User: The target is chorismate mutase from Micromonosporaceae.

Target sequence: MTTGVTALPPEKFAPDPAGGPCDPLDDLLITLLIDRTLRARDHHAARCEAGLPARKMAWEYAMVKRYAARLGPNGAEIARAVLALAHSGESLPPAA

Starting minibinder: SKAYYRALRKGVREYRAAQLASIERGVREDGYSDKFKKKSLKRLKRTVKTLKRQIKRAEDAANN

Computed backbone of the complex, before any changes:
Amino acid sequence: MTTGVTALPPEKFAPDPAGGPCDPLDDLLITLLIDRTLRARDHHAARCEAGLPARKMAWEYAMVKRYAARLGPNGAEIARAVLALAHSGESLPPAA
Amino acid sequence: SKAYYRALRKGVREYRAAQLASIERGVREDGYSDKFKKKSLKRLKRTVKTLKRQIKRAEDAANN
């Protein structure tokens, strides 16, 4: 029994509901990516306030190597994308 | 499986502990300000709360 007040074309205005079995894990992953991005930006600012270079490249190289070691070559690509996200300056939604 | 969600919650506790240690290292070793420490701790609390809520939602949906 549906109460049809206004017919909306669902494909145009509402995204498909998440239906994959990995969606709950992806929610966790996205939450951690947002946190990592914002935390990295806070660290960059804190380093500048303390008179240090904003980025410590040794940490970034070690991170890329660690991702590749655990996830294979695609892990290095993932790590580089995560670093690019942190450095982009784009607004992110809050960790929800 | 209850063991699966227990492991995820354990991971959240380990994440919290690791982040606390990282924040303290920044203050101790690199001279990060108290403003940074306060902001980072607030974000950590918020992230942990969100992760716990997401794990509960996933568990509730799986037991449906």

Expert: All structures here are models, and the effects on binding are estimates drawn from them, untested by experiment.

User: In the binder's first helix, Y4 grazes the target's L25. What does Y4M do?

Expert: It is predicted to destabilize the complex. M4 has no steady target contact, and the binder's I55 loses its packing against target L28. The ring may help seat this end of the binder.

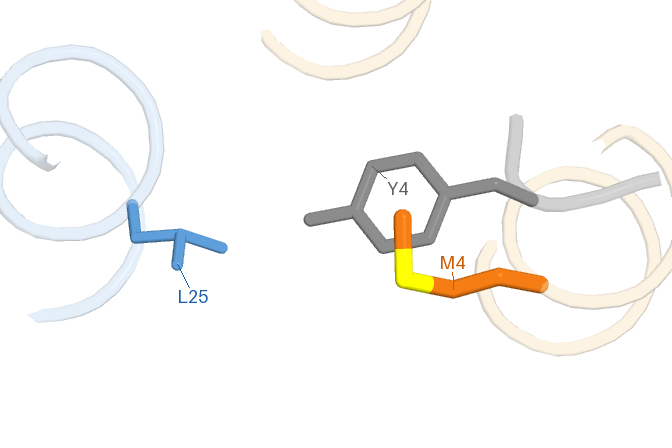
Y4M near target L25, with the old side chain gray, the new one orange and target residues blue. Each close-up shows one of several predicted models, with close polar atoms joined by dashes; the text goes by what most predictions agree on, which may be fewer bonds.

User: Next is G26N/D30Q/F36Y. G26 has no steady contact, D30 forms a salt bridge with target R47 and packs against L52, and F36, in the second helix, rests on target D42, H43 and A46.

Expert: This mutant ranks higher and becomes the template. N26 makes no steady contact, Q30 brushes target R47 and W59, and Y36 packs against D42 and A46. Target R39 gains a hydrogen bond from the binder's S40 and packing from its R43. Those additions may help, but no single edit can take the credit.

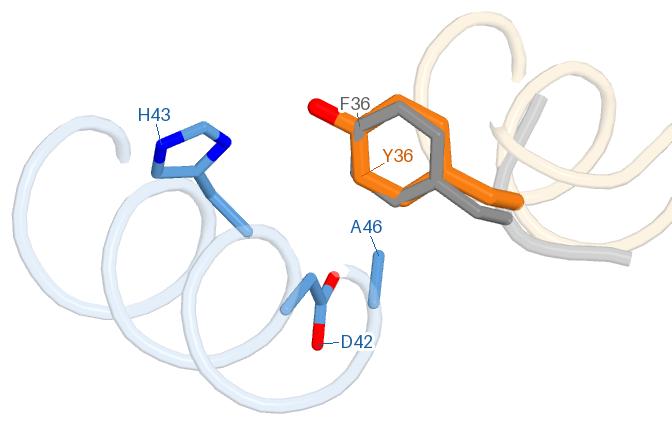
F36Y with target D42, H43 and A46.

User: What about I23L/Y36A/R43K? I23 skims target R39, and Y36 covers D42 and A46. R43 lies along target D35, L38 and R39 and forms a salt bridge with D42.

Expert: The modelled interaction gets much weaker, and no reliable pose emerges. Removing the ring and shortening the basic side chain could both undermine the hold around target D42, though the edits cannot be separated.

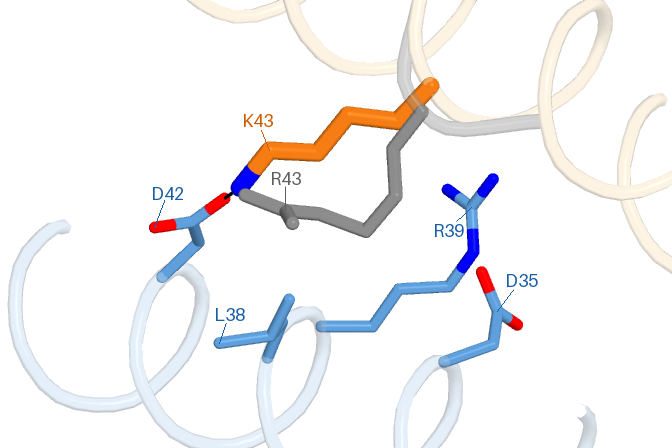
R43K with target D35, L38, R39 and D42.

User: S40 hydrogen-bonds to target R39 through both backbone and side chain. How does S40A fare?

Expert: It ranks about level with the template, which stays. A40 keeps the backbone bond, so the hydroxyl seems dispensable. The binder's Q54 also loses a bond to the backbone of target D27, at no evident cost.

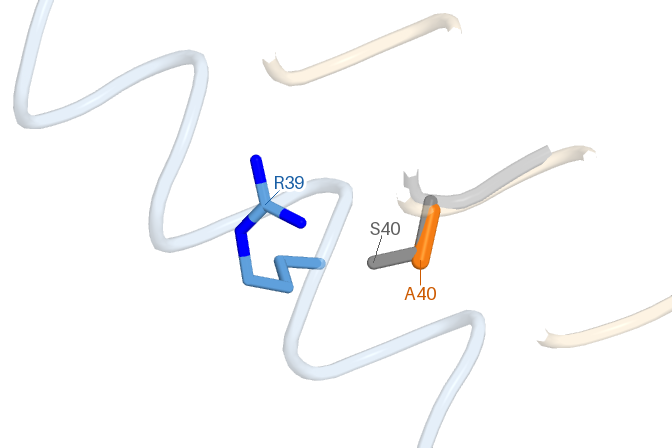
S40A beside target R39.

User: L51 in the second helix nestles against target L28, T31 and L32. And L51I?

Expert: The modelled interaction weakens. I51 touches the same residues, so the contacts alone do not explain it. Isoleucine branches closer to the backbone and may fit this largely nonpolar patch less well.

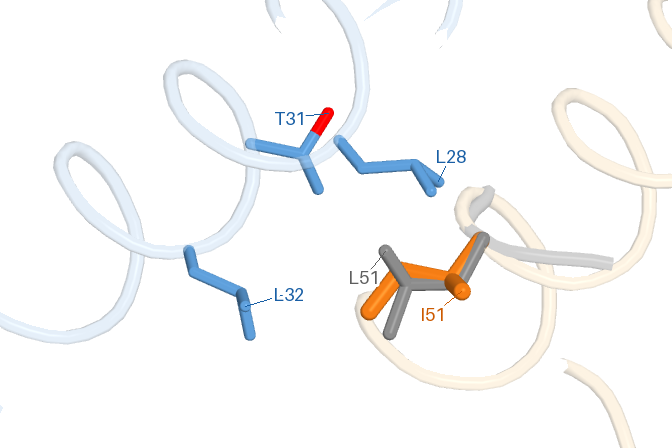
L51I with target L28, T31 and L32.

User: Then comes Q19N/S40A/R46I. Q19 packs against target R39, S40 hydrogen-bonds to it, and R46 has no steady partner.

Expert: The mutant ranks lower. N19 hydrogen-bonds to target R39, but A40 and I46 make no steady contact, and the binder's R43 stops packing against D35 and R39. Since S40A alone is neutral, the cost probably comes from the other edits or the combination.

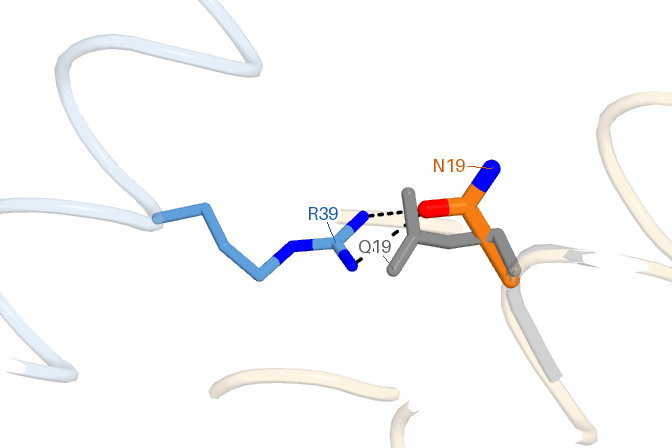
Q19N beside target R39.

User: Back at Y4, with its light touch on target L25, what happens with Y4L?

Expert: Predicted stability falls. Like methionine, leucine finds no steady target contact. Being hydrophobic is apparently not enough here, and tyrosine's reach or shape may matter.

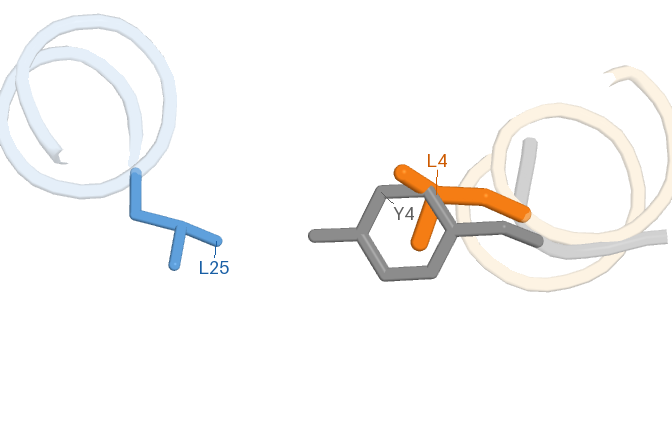
Y4L near target L25.

User: Y15 in the first helix packs against target L32 and hydrogen-bonds to D35. What does Y15F do?

Expert: It is predicted to stabilize the complex, and the template now carries it. F15 keeps the L32 packing and gives up the hydrogen bond. Perhaps that bond does not repay the cost of stripping water from the hydroxyl.

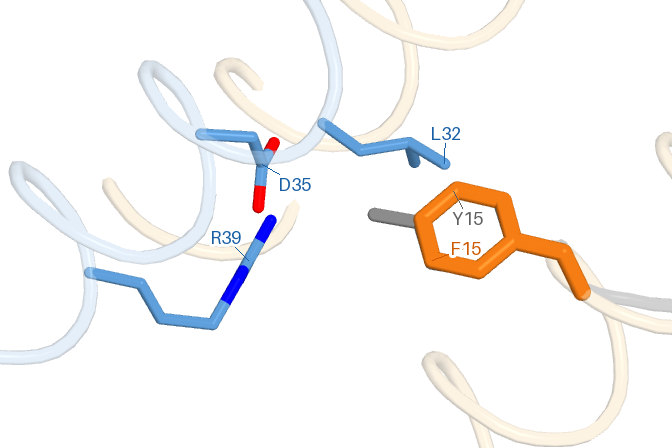
Y15F with target L32, D35 and R39.

User: Consider Q19R/Y32F/L44Q. Q19 leans on target R39. Y32, in the binder's loop, hydrogen-bonds to target H43 and packs against H43, A46 and R47. L44 just reaches target D35 and R39.

Expert: This one ranks far lower. R19 brings a positive charge close to target R39, and the binder's S40 loses both bonds to that arginine. F32 keeps the packing without the hydrogen bond, while Q44 only grazes R39. Charge repulsion is a plausible cause, though it is not isolated.

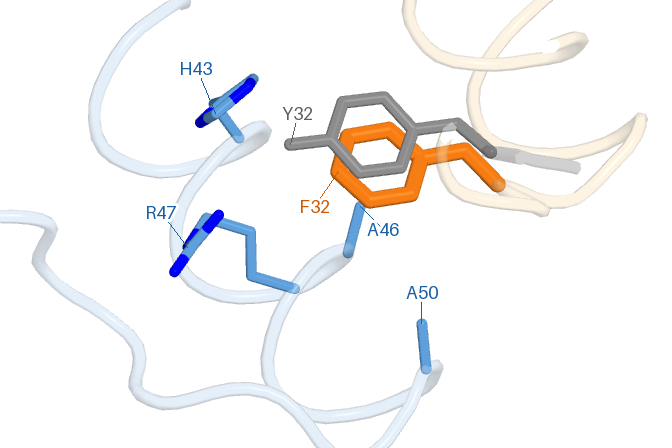
Y32F with target H43, A46, R47 and A50.

User: What if Y32, set against target H43, A46 and R47, changes alone, as Y32Q?

Expert: The complex is predicted to be much less stable. Q32 scarcely reaches H43. The binder's Y36 also loses contact with target A46, and S40 loses its side-chain bond to R39. The loop probably needs nonpolar bulk here to hold the neighbouring contacts in place.

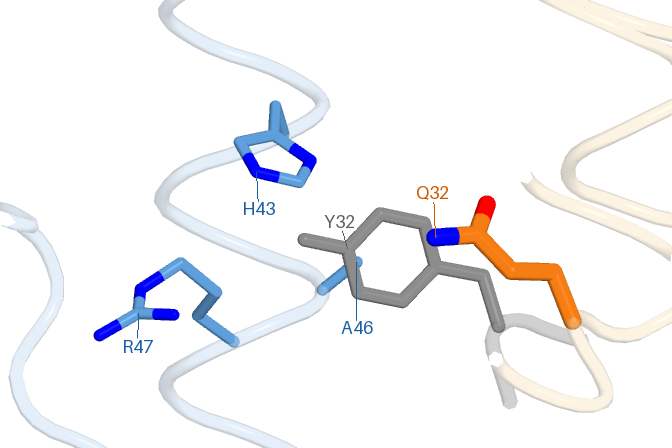
Y32Q with target H43, A46 and R47.

User: How about K39R/S40K/L51W? The binder's K39 packs against target D42 and forms a salt bridge with it, S40 bonds to target R39, and L51 sits on L28, T31 and L32.

Expert: It falls far down the ranking, with no dependable pose. Tryptophan may be too large for the leucine's site, and K40 could repel target R39, but neither explanation is tested separately.

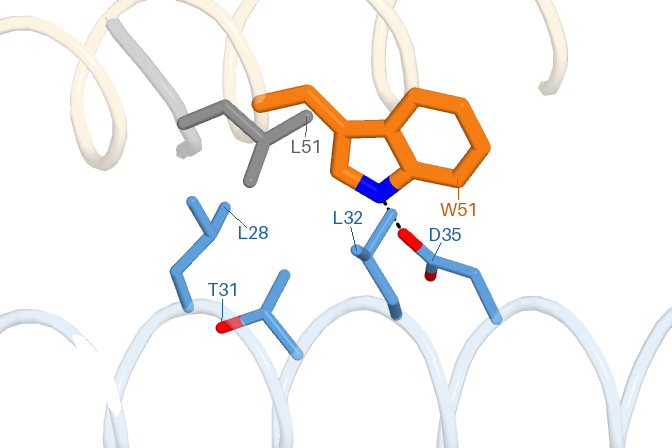
L51W with target L28, T31, L32 and D35.

User: T47, midway along the second helix, packs against target D35 and hydrogen-bonds to it. What comes of T47H?

Expert: The modelled interaction becomes far weaker. H47 keeps both kinds of contact with D35 and adds target I34, but the binder's R43 loses its packing on D35 and R39. The larger ring may crowd a spot suited to a small polar residue.

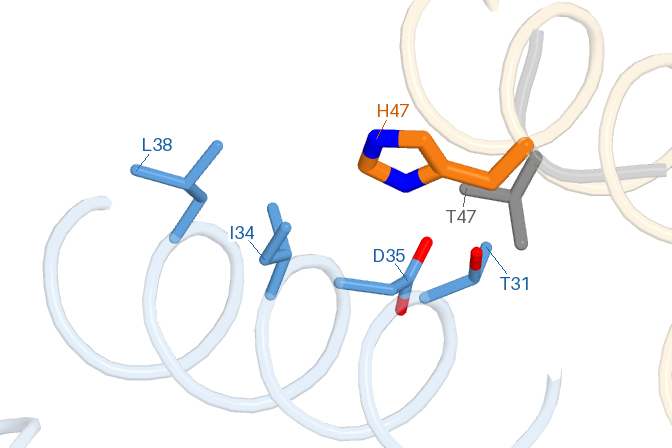
T47H with target T31, I34, D35 and L38.

User: Y36 lies over target D42 and A46. What about Y36Q?

Expert: That is predicted to destabilize the complex. Q36 only brushes target A46 and E49, and the binder's Y32 loses its packing on A46. A flexible amide probably cannot replace the flat surface of a ring.

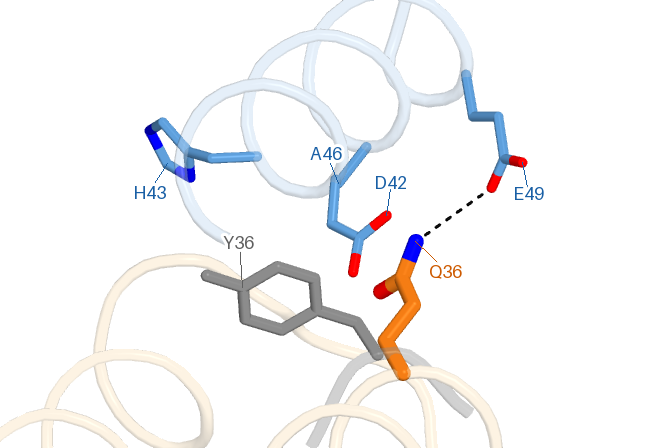
Y36Q with target D42, H43, A46 and E49.

User: Q19 rests against target R39. What does Q19D do there?

Expert: The mutant ranks much lower. D19 forms a salt bridge with R39 but also sits near the negatively charged target D35. Although the binder's I23 gains packing on R39, S40 and R43 lose their contacts with it. Repulsion and the disturbed network around R39 likely outweigh the new ion pair.

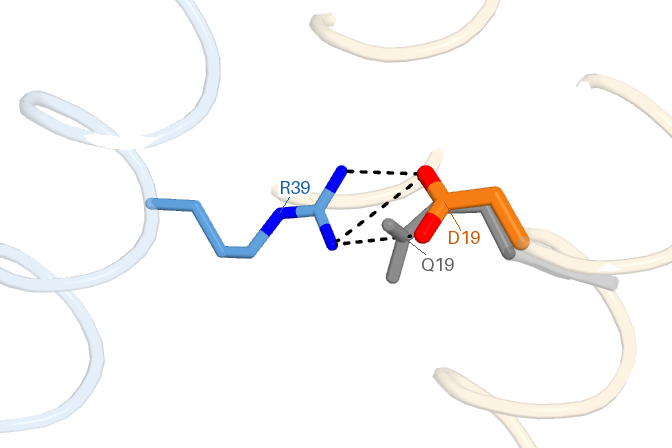
Q19D beside target R39.

User: Next is I23K/Y32F/L51K. I23 lightly touches target R39, Y32 engages H43, A46 and R47, and L51 packs against target L28, T31 and L32.

Expert: Predicted binding drops sharply, and the pose is uncertain. K51 would bring a charge to a mostly nonpolar patch, and K23 could repel target R39. The share owed to Y32F is unknown.

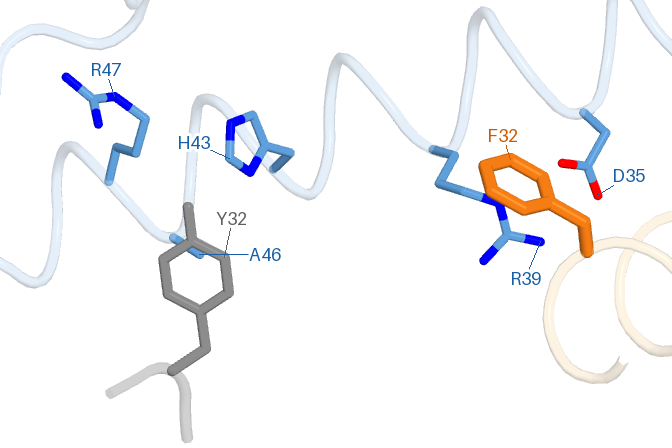
Y32F, overlaid on the template's pose, with target D35, R39, H43, A46 and R47.

User: And Q19D/Y36K/D60K? Q19 contacts target R39, Y36 contacts D42 and A46, and D60 has no steady partner.

Expert: It ranks far below the template and settles into no trustworthy pose. Q19D is already very costly alone, and losing the ring at 36 may add to that. Little can be concluded about D60K.

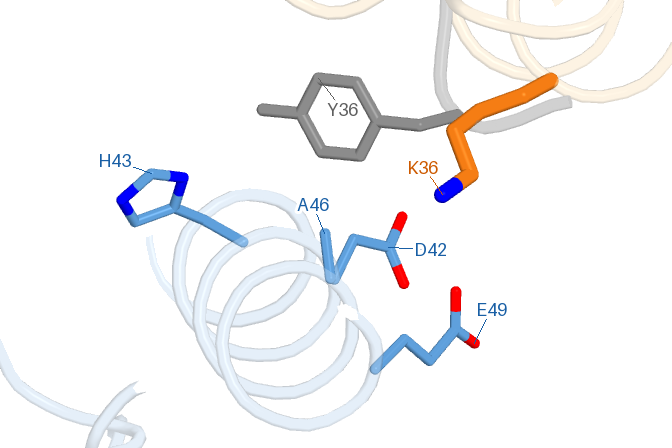
Y36K with target D42, H43, A46 and E49.

User: With Y36 still packed against target D42 and A46, how does Y36H compare?

Expert: The modelled interaction is essentially unchanged, so the template keeps tyrosine. H36 packs against the same residues. Set beside the glutamine result, this suggests that a flat ring matters more than which ring it is.

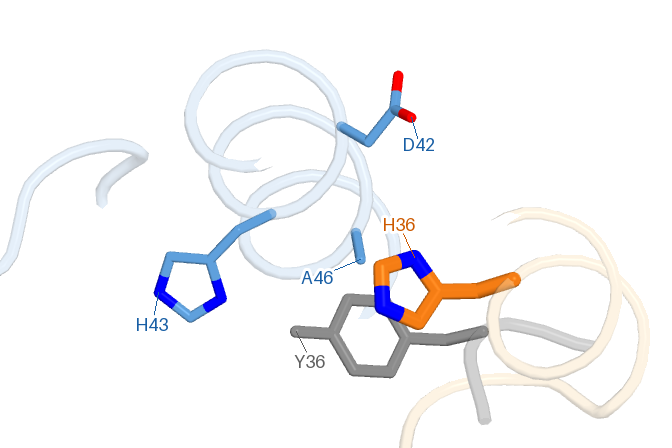
Y36H with target D42, H43 and A46.

User: Y32 hydrogen-bonds to target H43 and packs against H43, A46 and R47. What does Y32L do?

Expert: The modelled interaction gets stronger, and this mutant becomes the template. The binder's L32 packs against target A46 and R47, while its Q30 now hydrogen-bonds to H43 and R47. Leucine seems to keep the nonpolar packing that glutamine loses while leaving room for Q30.

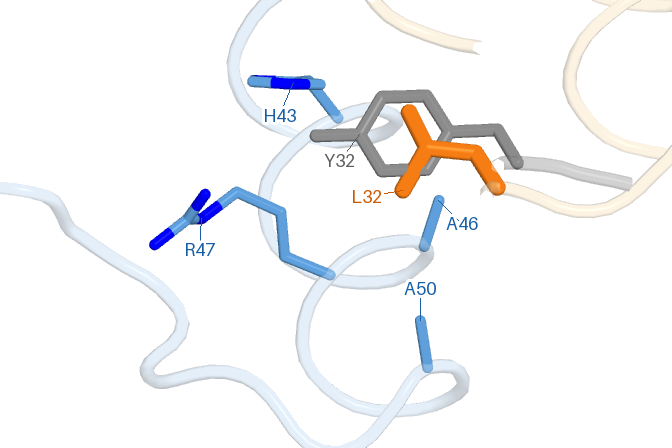
Y32L with target H43, A46, R47 and A50.

User: L44, within the second helix, makes only glancing contact with target R39. What about L44P?

Expert: It is predicted to destabilize the complex greatly. P44 packs against R39 and the binder's Q19 gains a hydrogen bond to it, while S40 loses its side-chain bond. Proline lacks the backbone NH that a helix relies on, so it probably distorts this one.

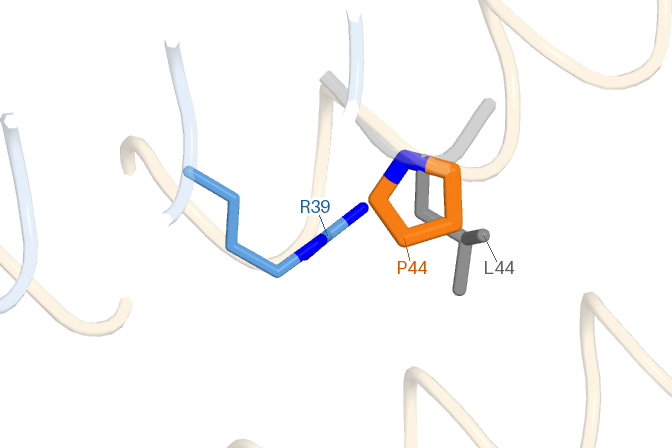
L44P beside target R39.

User: Which design comes out best, and what does this target want from a binder?

Expert: The best is Y15F/G26N/D30Q/Y32L/F36Y, which ranks far above the start and has a confidently predicted interface.

Final sequence: SKAYYRALRKGVREFRAAQLASIERNVREQGLSDKYKKKSLKRLKRTVKTLKRQIKRAEDAANN

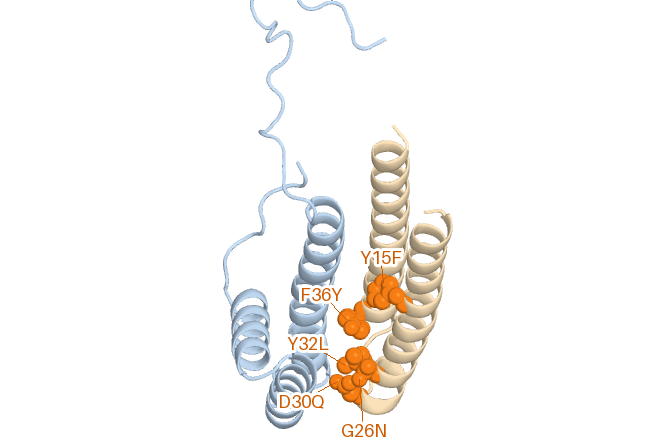
The final complex, with the target pale blue, the binder pale orange and side chains that differ from the start as orange spheres.

The predictions favor nonpolar packing on the target's L28 and L32, supplied by the binder's F15, L51 and I55. Phenylalanine is preferred to tyrosine at 15, and leucine to isoleucine at 51. Nearby, the binder's T50 and Q54 meet target T31, A58 meets P24, and Y4 is worth keeping despite its slight contact.

In the charged middle, the favored arrangement has the binder's K39 and R43 paired with target D42, a small polar T47 at D35, and a neutral Q19 against target R39. Binder position 40 accepts serine or alanine.

Around the loop, the models favor a ring at binder position 36, tyrosine or histidine, over target D42 and A46. They also favor leucine at 32 against target A46 and R47, with Q30 bonding to H43 and R47.

They disfavor aspartate at binder position 19, glutamine at 32 or 36, histidine at 47 and proline at 44. Arginine at 19 and tryptophan or lysine at 51 also look risky, though these appear only alongside other edits.